Engineer: The target is a bacterial UPF0033 domain-containing protein: MSQTDKPTLSLDLRGEHCPYNAIATLETLATMQPGERLEVVTDCSQSVHGIPEDTQRQGYKCLAVEQHGALFRFLIEVPLES

The starting binder is a nanobody: QVQLQESGGGLVQPGGSLRLSCAASGFTSVLFSLSWVRQAPGEGREWVSGIRWRNGRTDYADSVKGRFTIARDNVKNTLYLLMDSLKSDDTAVYYCAKTRAGLDMRNLSYIDSWGQGTQVTVSS

Where do they meet?

Analyst: The site spans a target strand from Leu9 to Asp12, a loop from Leu13 to His17, and a helical face from Tyr20 to Thr31. Numbering is sequential along each chain, with no antibody scheme. All structures and outcomes here are computed by a model rather than measured.

Engineer: What does changing the binder's leucine 103 to phenylalanine do?

Analyst: It is computed to be unfavorable. Leu103, in CDR3, rests against the target's Leu11, whereas the variant has no reliably predicted binding position. Both side chains are hydrophobic, so the ring's size or shape may be the difficulty. Leucine stays.

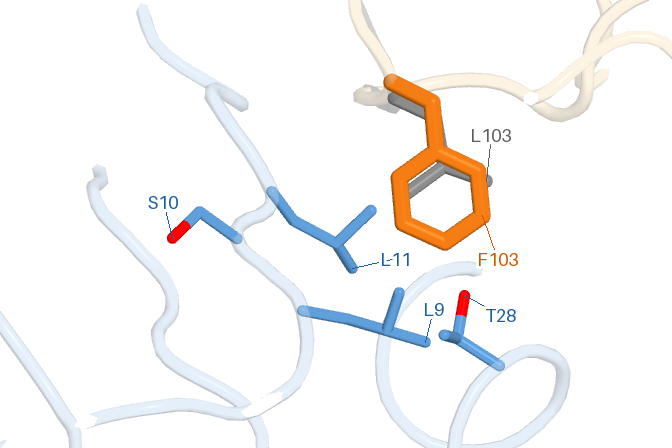
Leucine 103 to phenylalanine, with the old side chain gray, the new one orange, and target residues including Leu9 and Leu11 blue. Only one of the repeated predictions is pictured each time, with dashes for its possible hydrogen bonds; only those that persist from model to model count as bonds in the text.

Engineer: And its neighbor, glycine 102 to alanine?

Analyst: That is expected to hurt. Gly102 forms a backbone-to-backbone hydrogen bond with the target's Asp12, and with alanine the model cannot place the binder confidently. Such a close approach may leave no room for even a methyl group.

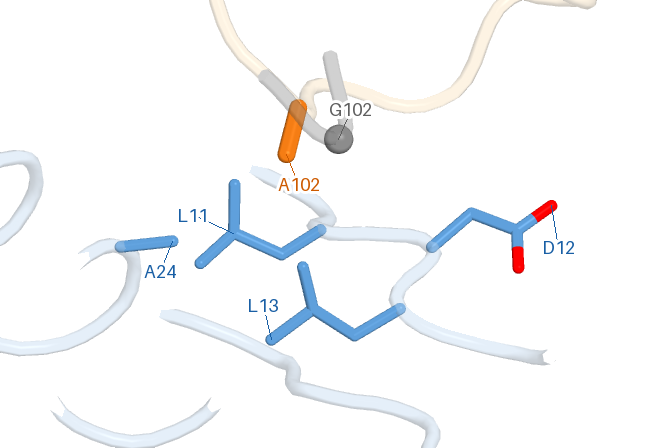
Glycine 102 to alanine, beside target Leu11, Asp12 and Leu13.

Engineer: In CDR2, what about arginine 54 to lysine?

Analyst: The substitution is computed to be unfavorable. Arg54 makes a salt bridge with the target's Glu16 and lies against its Tyr20. Lysine keeps the charge but leaves the docking uncertain, suggesting that arginine's reach or flat guanidinium group matters too.

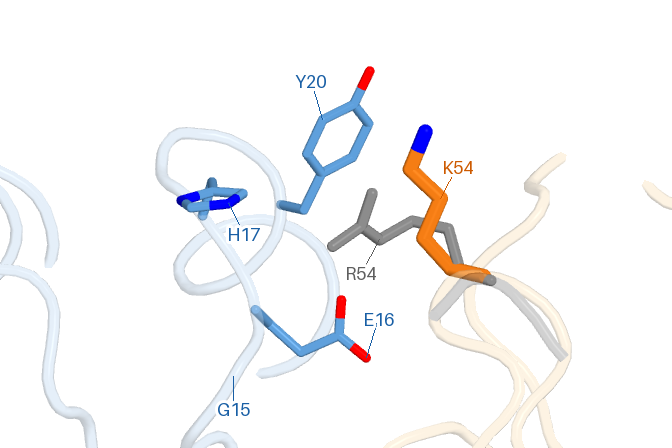
Arginine 54 to lysine, with target Glu16, His17 and Tyr20.

Engineer: How does arginine 54 to glycine fare?

Analyst: It is also expected to hurt. Glycine removes the side chain that reaches target Glu16 and Tyr20, and no dependable arrangement of the complex emerges. The parent sequence is still the starting design.

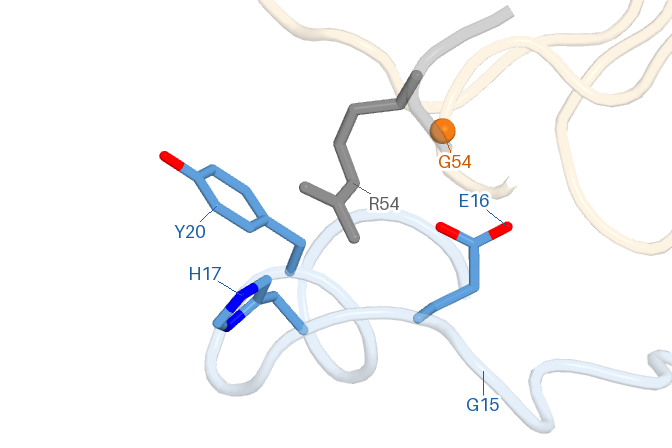
Arginine 54 to glycine, near target Glu16 and Tyr20.

Engineer: What happens with asparagine 55 to isoleucine?

Analyst: This is computed to be strongly favorable, and the variant becomes the parent sequence. Asn55 in CDR2 hydrogen-bonds to the target's Glu16, while Ile55 settles against its Gly15. The binder's Arg52 also gains a salt bridge with Glu16. Glycine leaves the target's backbone accessible, so a nonpolar side chain may cover it well while arginine serves the nearby charge.

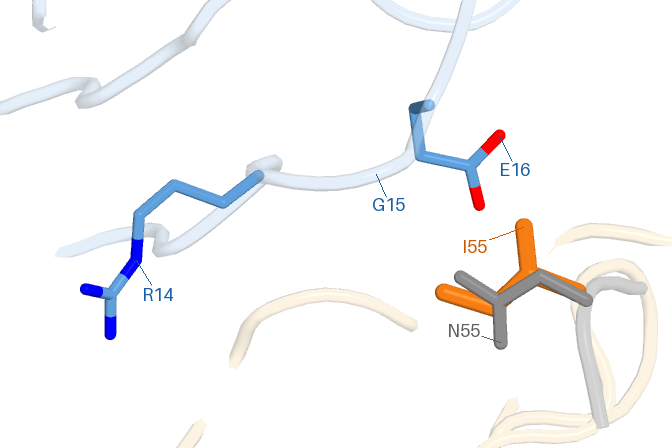
Asparagine 55 to isoleucine, alongside target Arg14, Gly15 and Glu16.

Engineer: On that parent sequence, how about glycine 102 to arginine?

Analyst: It is expected to hurt badly. Where glycine bonds to the backbone of target Asp12, arginine yields no trustworthy model of the complex. Its charge might seem to suit an aspartate, but as with alanine, space is the likelier constraint.

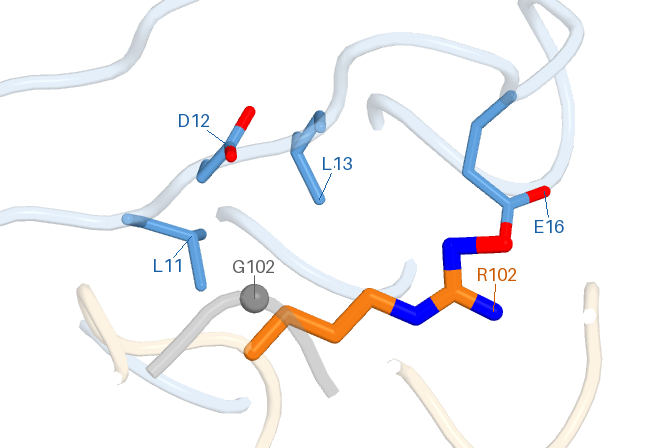
Glycine 102 to arginine, with target Leu11, Asp12, Leu13 and Glu16.

Engineer: Further along CDR3, what does tyrosine 110 to asparagine do?

Analyst: The computed effect is unfavorable. Tyr110 leans on the target's Leu9, which asparagine only grazes. The binder's Leu103 picks up contact with Leu9, but that apparently does not replace the broad aromatic surface.

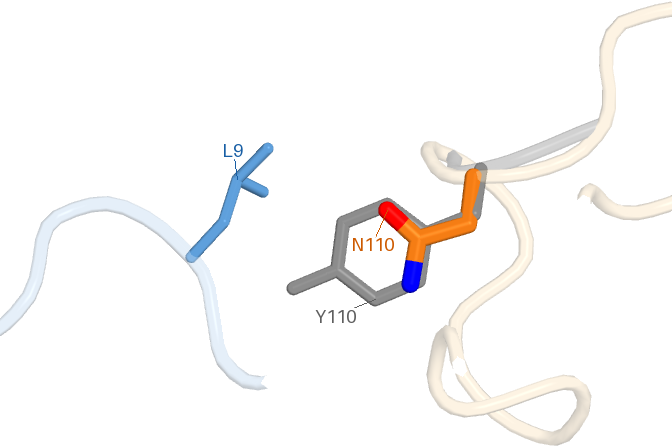
Tyrosine 110 to asparagine, next to target Leu9.

Engineer: And isoleucine 55 to glutamine?

Analyst: Glutamine is expected to hurt. In place of isoleucine's contact with target Gly15, it hydrogen-bonds to the target's Arg14 backbone and to Glu16, which it also lies against. However, binder Arg52 switches its salt bridge from target Glu16 to Asp12, binder Arg57 loses its hydrogen bond to the Arg14 backbone, and binder Leu31 loses contact with target Ala24. Glutamine may be competing with its own neighbors for partners.

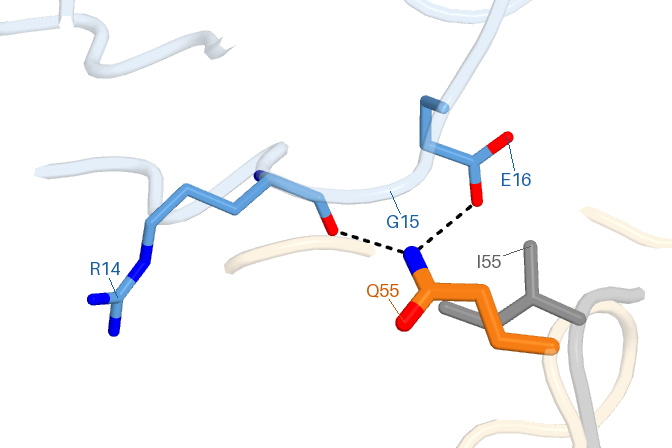
Isoleucine 55 to glutamine, beside target Arg14, Gly15 and Glu16.

Engineer: What is the result for arginine 54 to isoleucine?

Analyst: It is computed to be very unfavorable. Isoleucine might offer target Tyr20 a nonpolar surface, but it cannot reproduce the salt bridge to target Glu16, and the binder's placement becomes uncertain. Together with lysine and glycine, this suggests the position needs both arginine's charge and its shape.

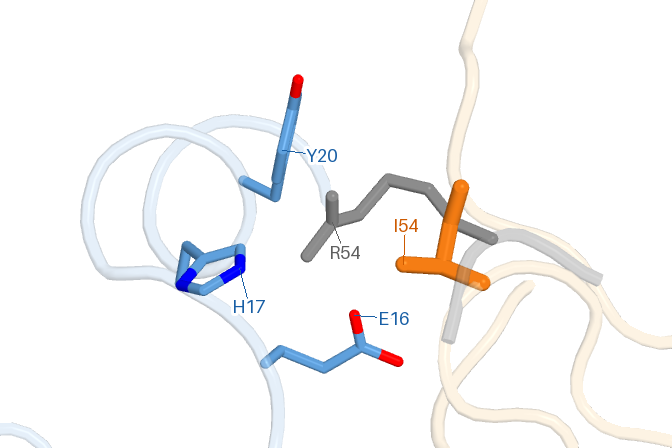
Arginine 54 to isoleucine, near target Glu16, His17 and Tyr20.

Engineer: How about isoleucine 55 to serine?

Analyst: That is expected to hurt considerably. The packing against target Gly15 disappears, and serine finds no lasting contact. Binder Arg52 also loses its bridge to target Glu16, and binder Arg57 its bond to the target's Arg14 backbone. Isoleucine's bulk may help seat this whole stretch of CDR2.

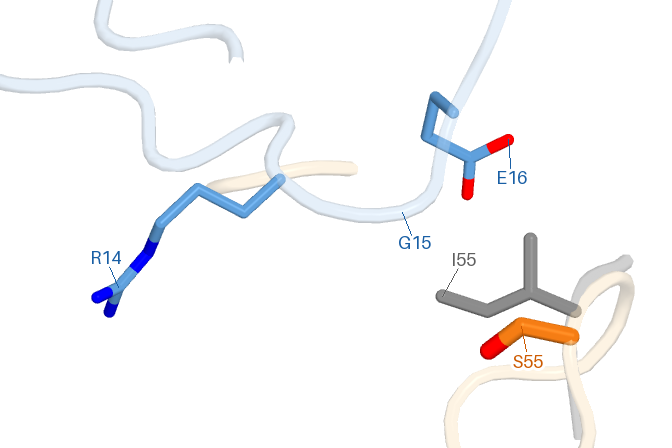
Isoleucine 55 to serine, with target Arg14, Gly15 and Glu16.

Engineer: And isoleucine 55 to lysine?

Analyst: Lysine is computed to be strongly unfavorable. Isoleucine's fit against target Gly15 gives way to a complex too uncertain to read contacts from. Despite the target's nearby Glu16, this spot seems to prefer nonpolar packing to a charged or polar group. Ile55 stays.

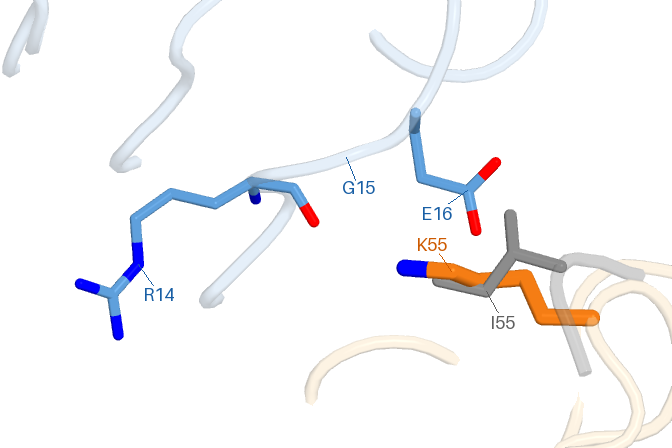
Isoleucine 55 to lysine, alongside target Arg14, Gly15 and Glu16.

Engineer: In CDR1, what does serine 29 to lysine do?

Analyst: It is expected to hurt. Serine's hydrogen bond to the target's Glu27 becomes a salt bridge with added packing, and binder Val30 gains contact with target Tyr20. But binder Leu31 leaves the target's Ile23 and Ala24 for Glu16. Losing that hydrophobic fit on the helix plausibly costs more than the charge pair returns.

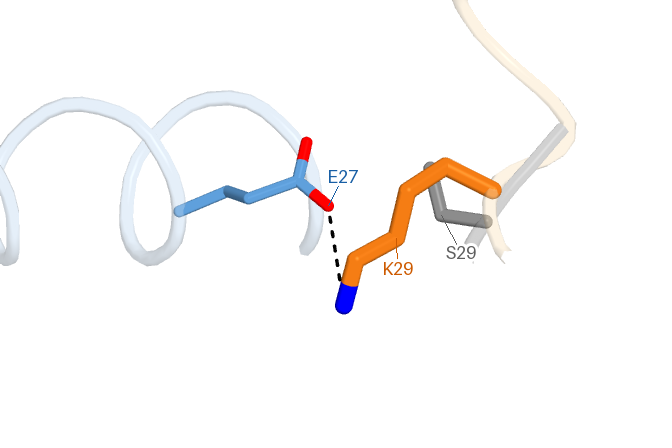
Serine 29 to lysine, next to target Glu27.

Engineer: Back in CDR3, what about isoleucine 111 to phenylalanine?

Analyst: The substitution is computed to be favorable and joins the parent sequence. Neither residue touches the target consistently, though binder Leu103 gains contact with target Leu9. The ring may act indirectly by shaping CDR3, but the contacts do not establish how.

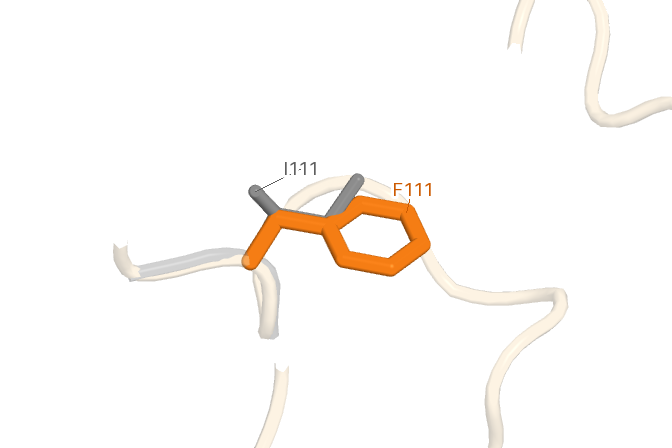
Isoleucine 111 to phenylalanine, with no target residue close enough to be drawn.

Engineer: How does arginine 100 to leucine fare?

Analyst: It is expected to help, and it is carried forward. Arg100 in CDR3 lies against the target's Glu27 and hydrogen-bonds to its backbone, without forming a salt bridge. Leucine instead nestles against target Thr28, whose methyl group may make a compact hydrophobic partner the better match.

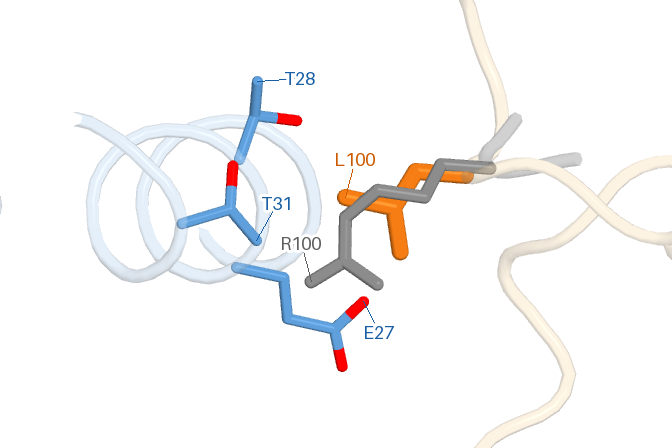
Arginine 100 to leucine, near target Glu27, Thr28 and Thr31.

Engineer: From there, what about leucine 100 to glutamate?

Analyst: That is computed to be highly unfavorable. Leucine's packing against target Thr28 dwindles to glancing contact with Thr28 and Thr31, and binder Ser29 loses its hydrogen bond to target Glu27. Repulsion between the two glutamates may add to the cost of the lost packing.

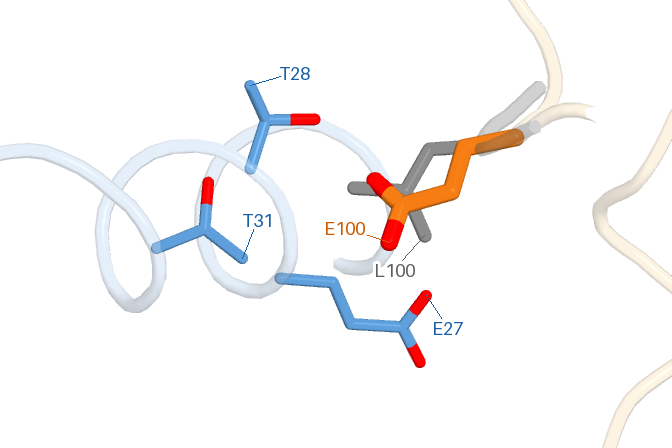
Leucine 100 to glutamate, beside target Glu27, Thr28 and Thr31.

Engineer: What does glycine 102 to asparagine do?

Analyst: It is expected to hurt a great deal. The parent sequence has the backbone bond to target Asp12, while this variant cannot be positioned with confidence. Small, charged and neutral polar replacements all fare worse, which points to a need for glycine's minimal size or backbone flexibility.

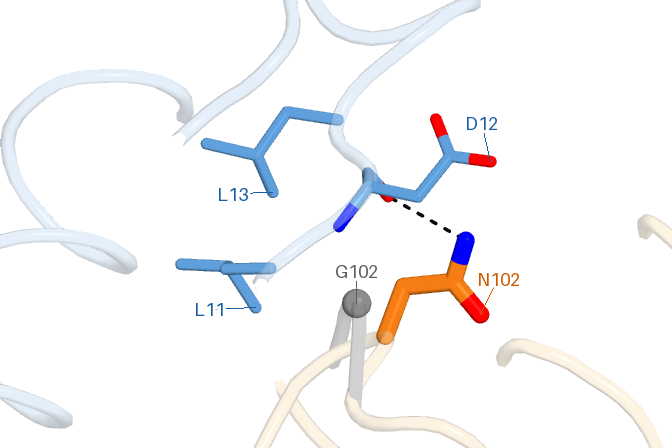
Glycine 102 to asparagine, with target Leu11, Asp12 and Leu13.

Engineer: And leucine 100 to asparagine?

Analyst: The computed effect is unfavorable, so leucine stays. Asparagine only brushes the target's Glu27, Thr28 and Thr31, where leucine sits against Thr28. The two are similar in size, so leucine's nonpolar surface is probably what counts.

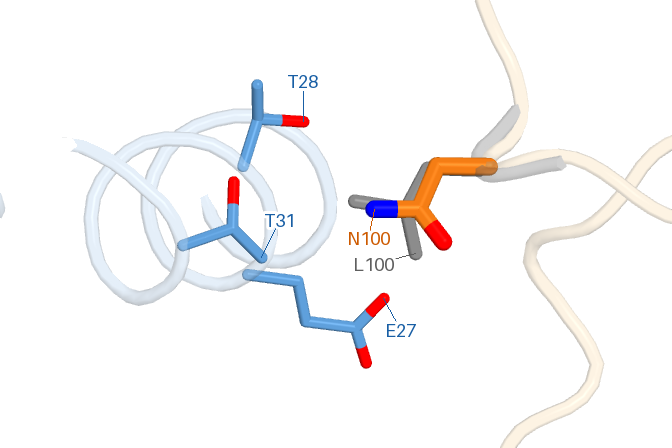
Leucine 100 to asparagine, alongside target Glu27, Thr28 and Thr31.

Engineer: Which design is best overall?

Analyst: It combines asparagine 55 to isoleucine, isoleucine 111 to phenylalanine and arginine 100 to leucine: QVQLQESGGGLVQPGGSLRLSCAASGFTSVLFSLSWVRQAPGEGREWVSGIRWRIGRTDYADSVKGRFTIARDNVKNTLYLLMDSLKSDDTAVYYCAKTLAGLDMRNLSYFDSWGQGTQVTVSS

It is computed to be far more favorable than the start, with moderate confidence in the predicted interface.

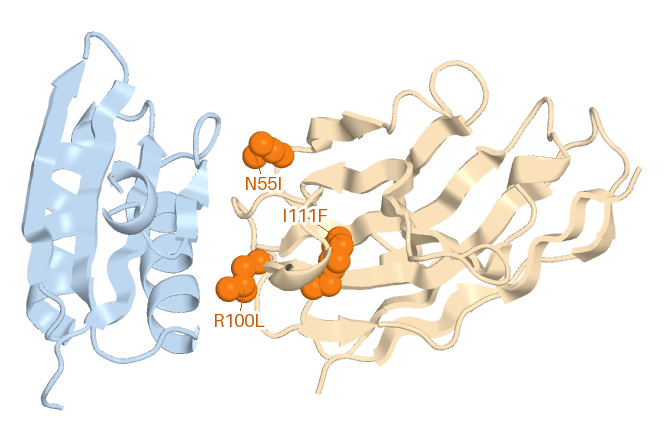
The whole final complex, with the target pale blue, the binder pale orange, and side chains that differ from the start as orange spheres.

Engineer: What does this target want from a binder?

Analyst: Along the target's strand, the predictions favor binder Gly102 for backbone pairing with Asp12, with binder Leu103 and Tyr110 covering the patch formed by target Leu9 and Leu11. Phenylalanine at binder position 111 appears to help indirectly.

At the target's loop, they favor nonpolar Ile55 on the binder against Gly15, surrounded by binder arginines. Arg52 and Arg54 pair with target Glu16, Arg54 also meets target Tyr20, and Arg52 and Arg57 bond to the target backbone at Asp12 and Arg14, respectively.

On the helix, they favor binder Leu100 against target Thr28, binder Leu31 against target Tyr20, Ile23 and Ala24, and the binder's small Ser29 bonding to target Glu27.

In the binder, the predictions argue against adding a side chain at 102, replacing Arg54, putting phenylalanine at 103 or asparagine at 110, and using polar or charged residues at 55 or 100. They also disfavor new hydrogen bonds or salt bridges that come at the expense of neighboring contacts, as with Gln55 and Lys29.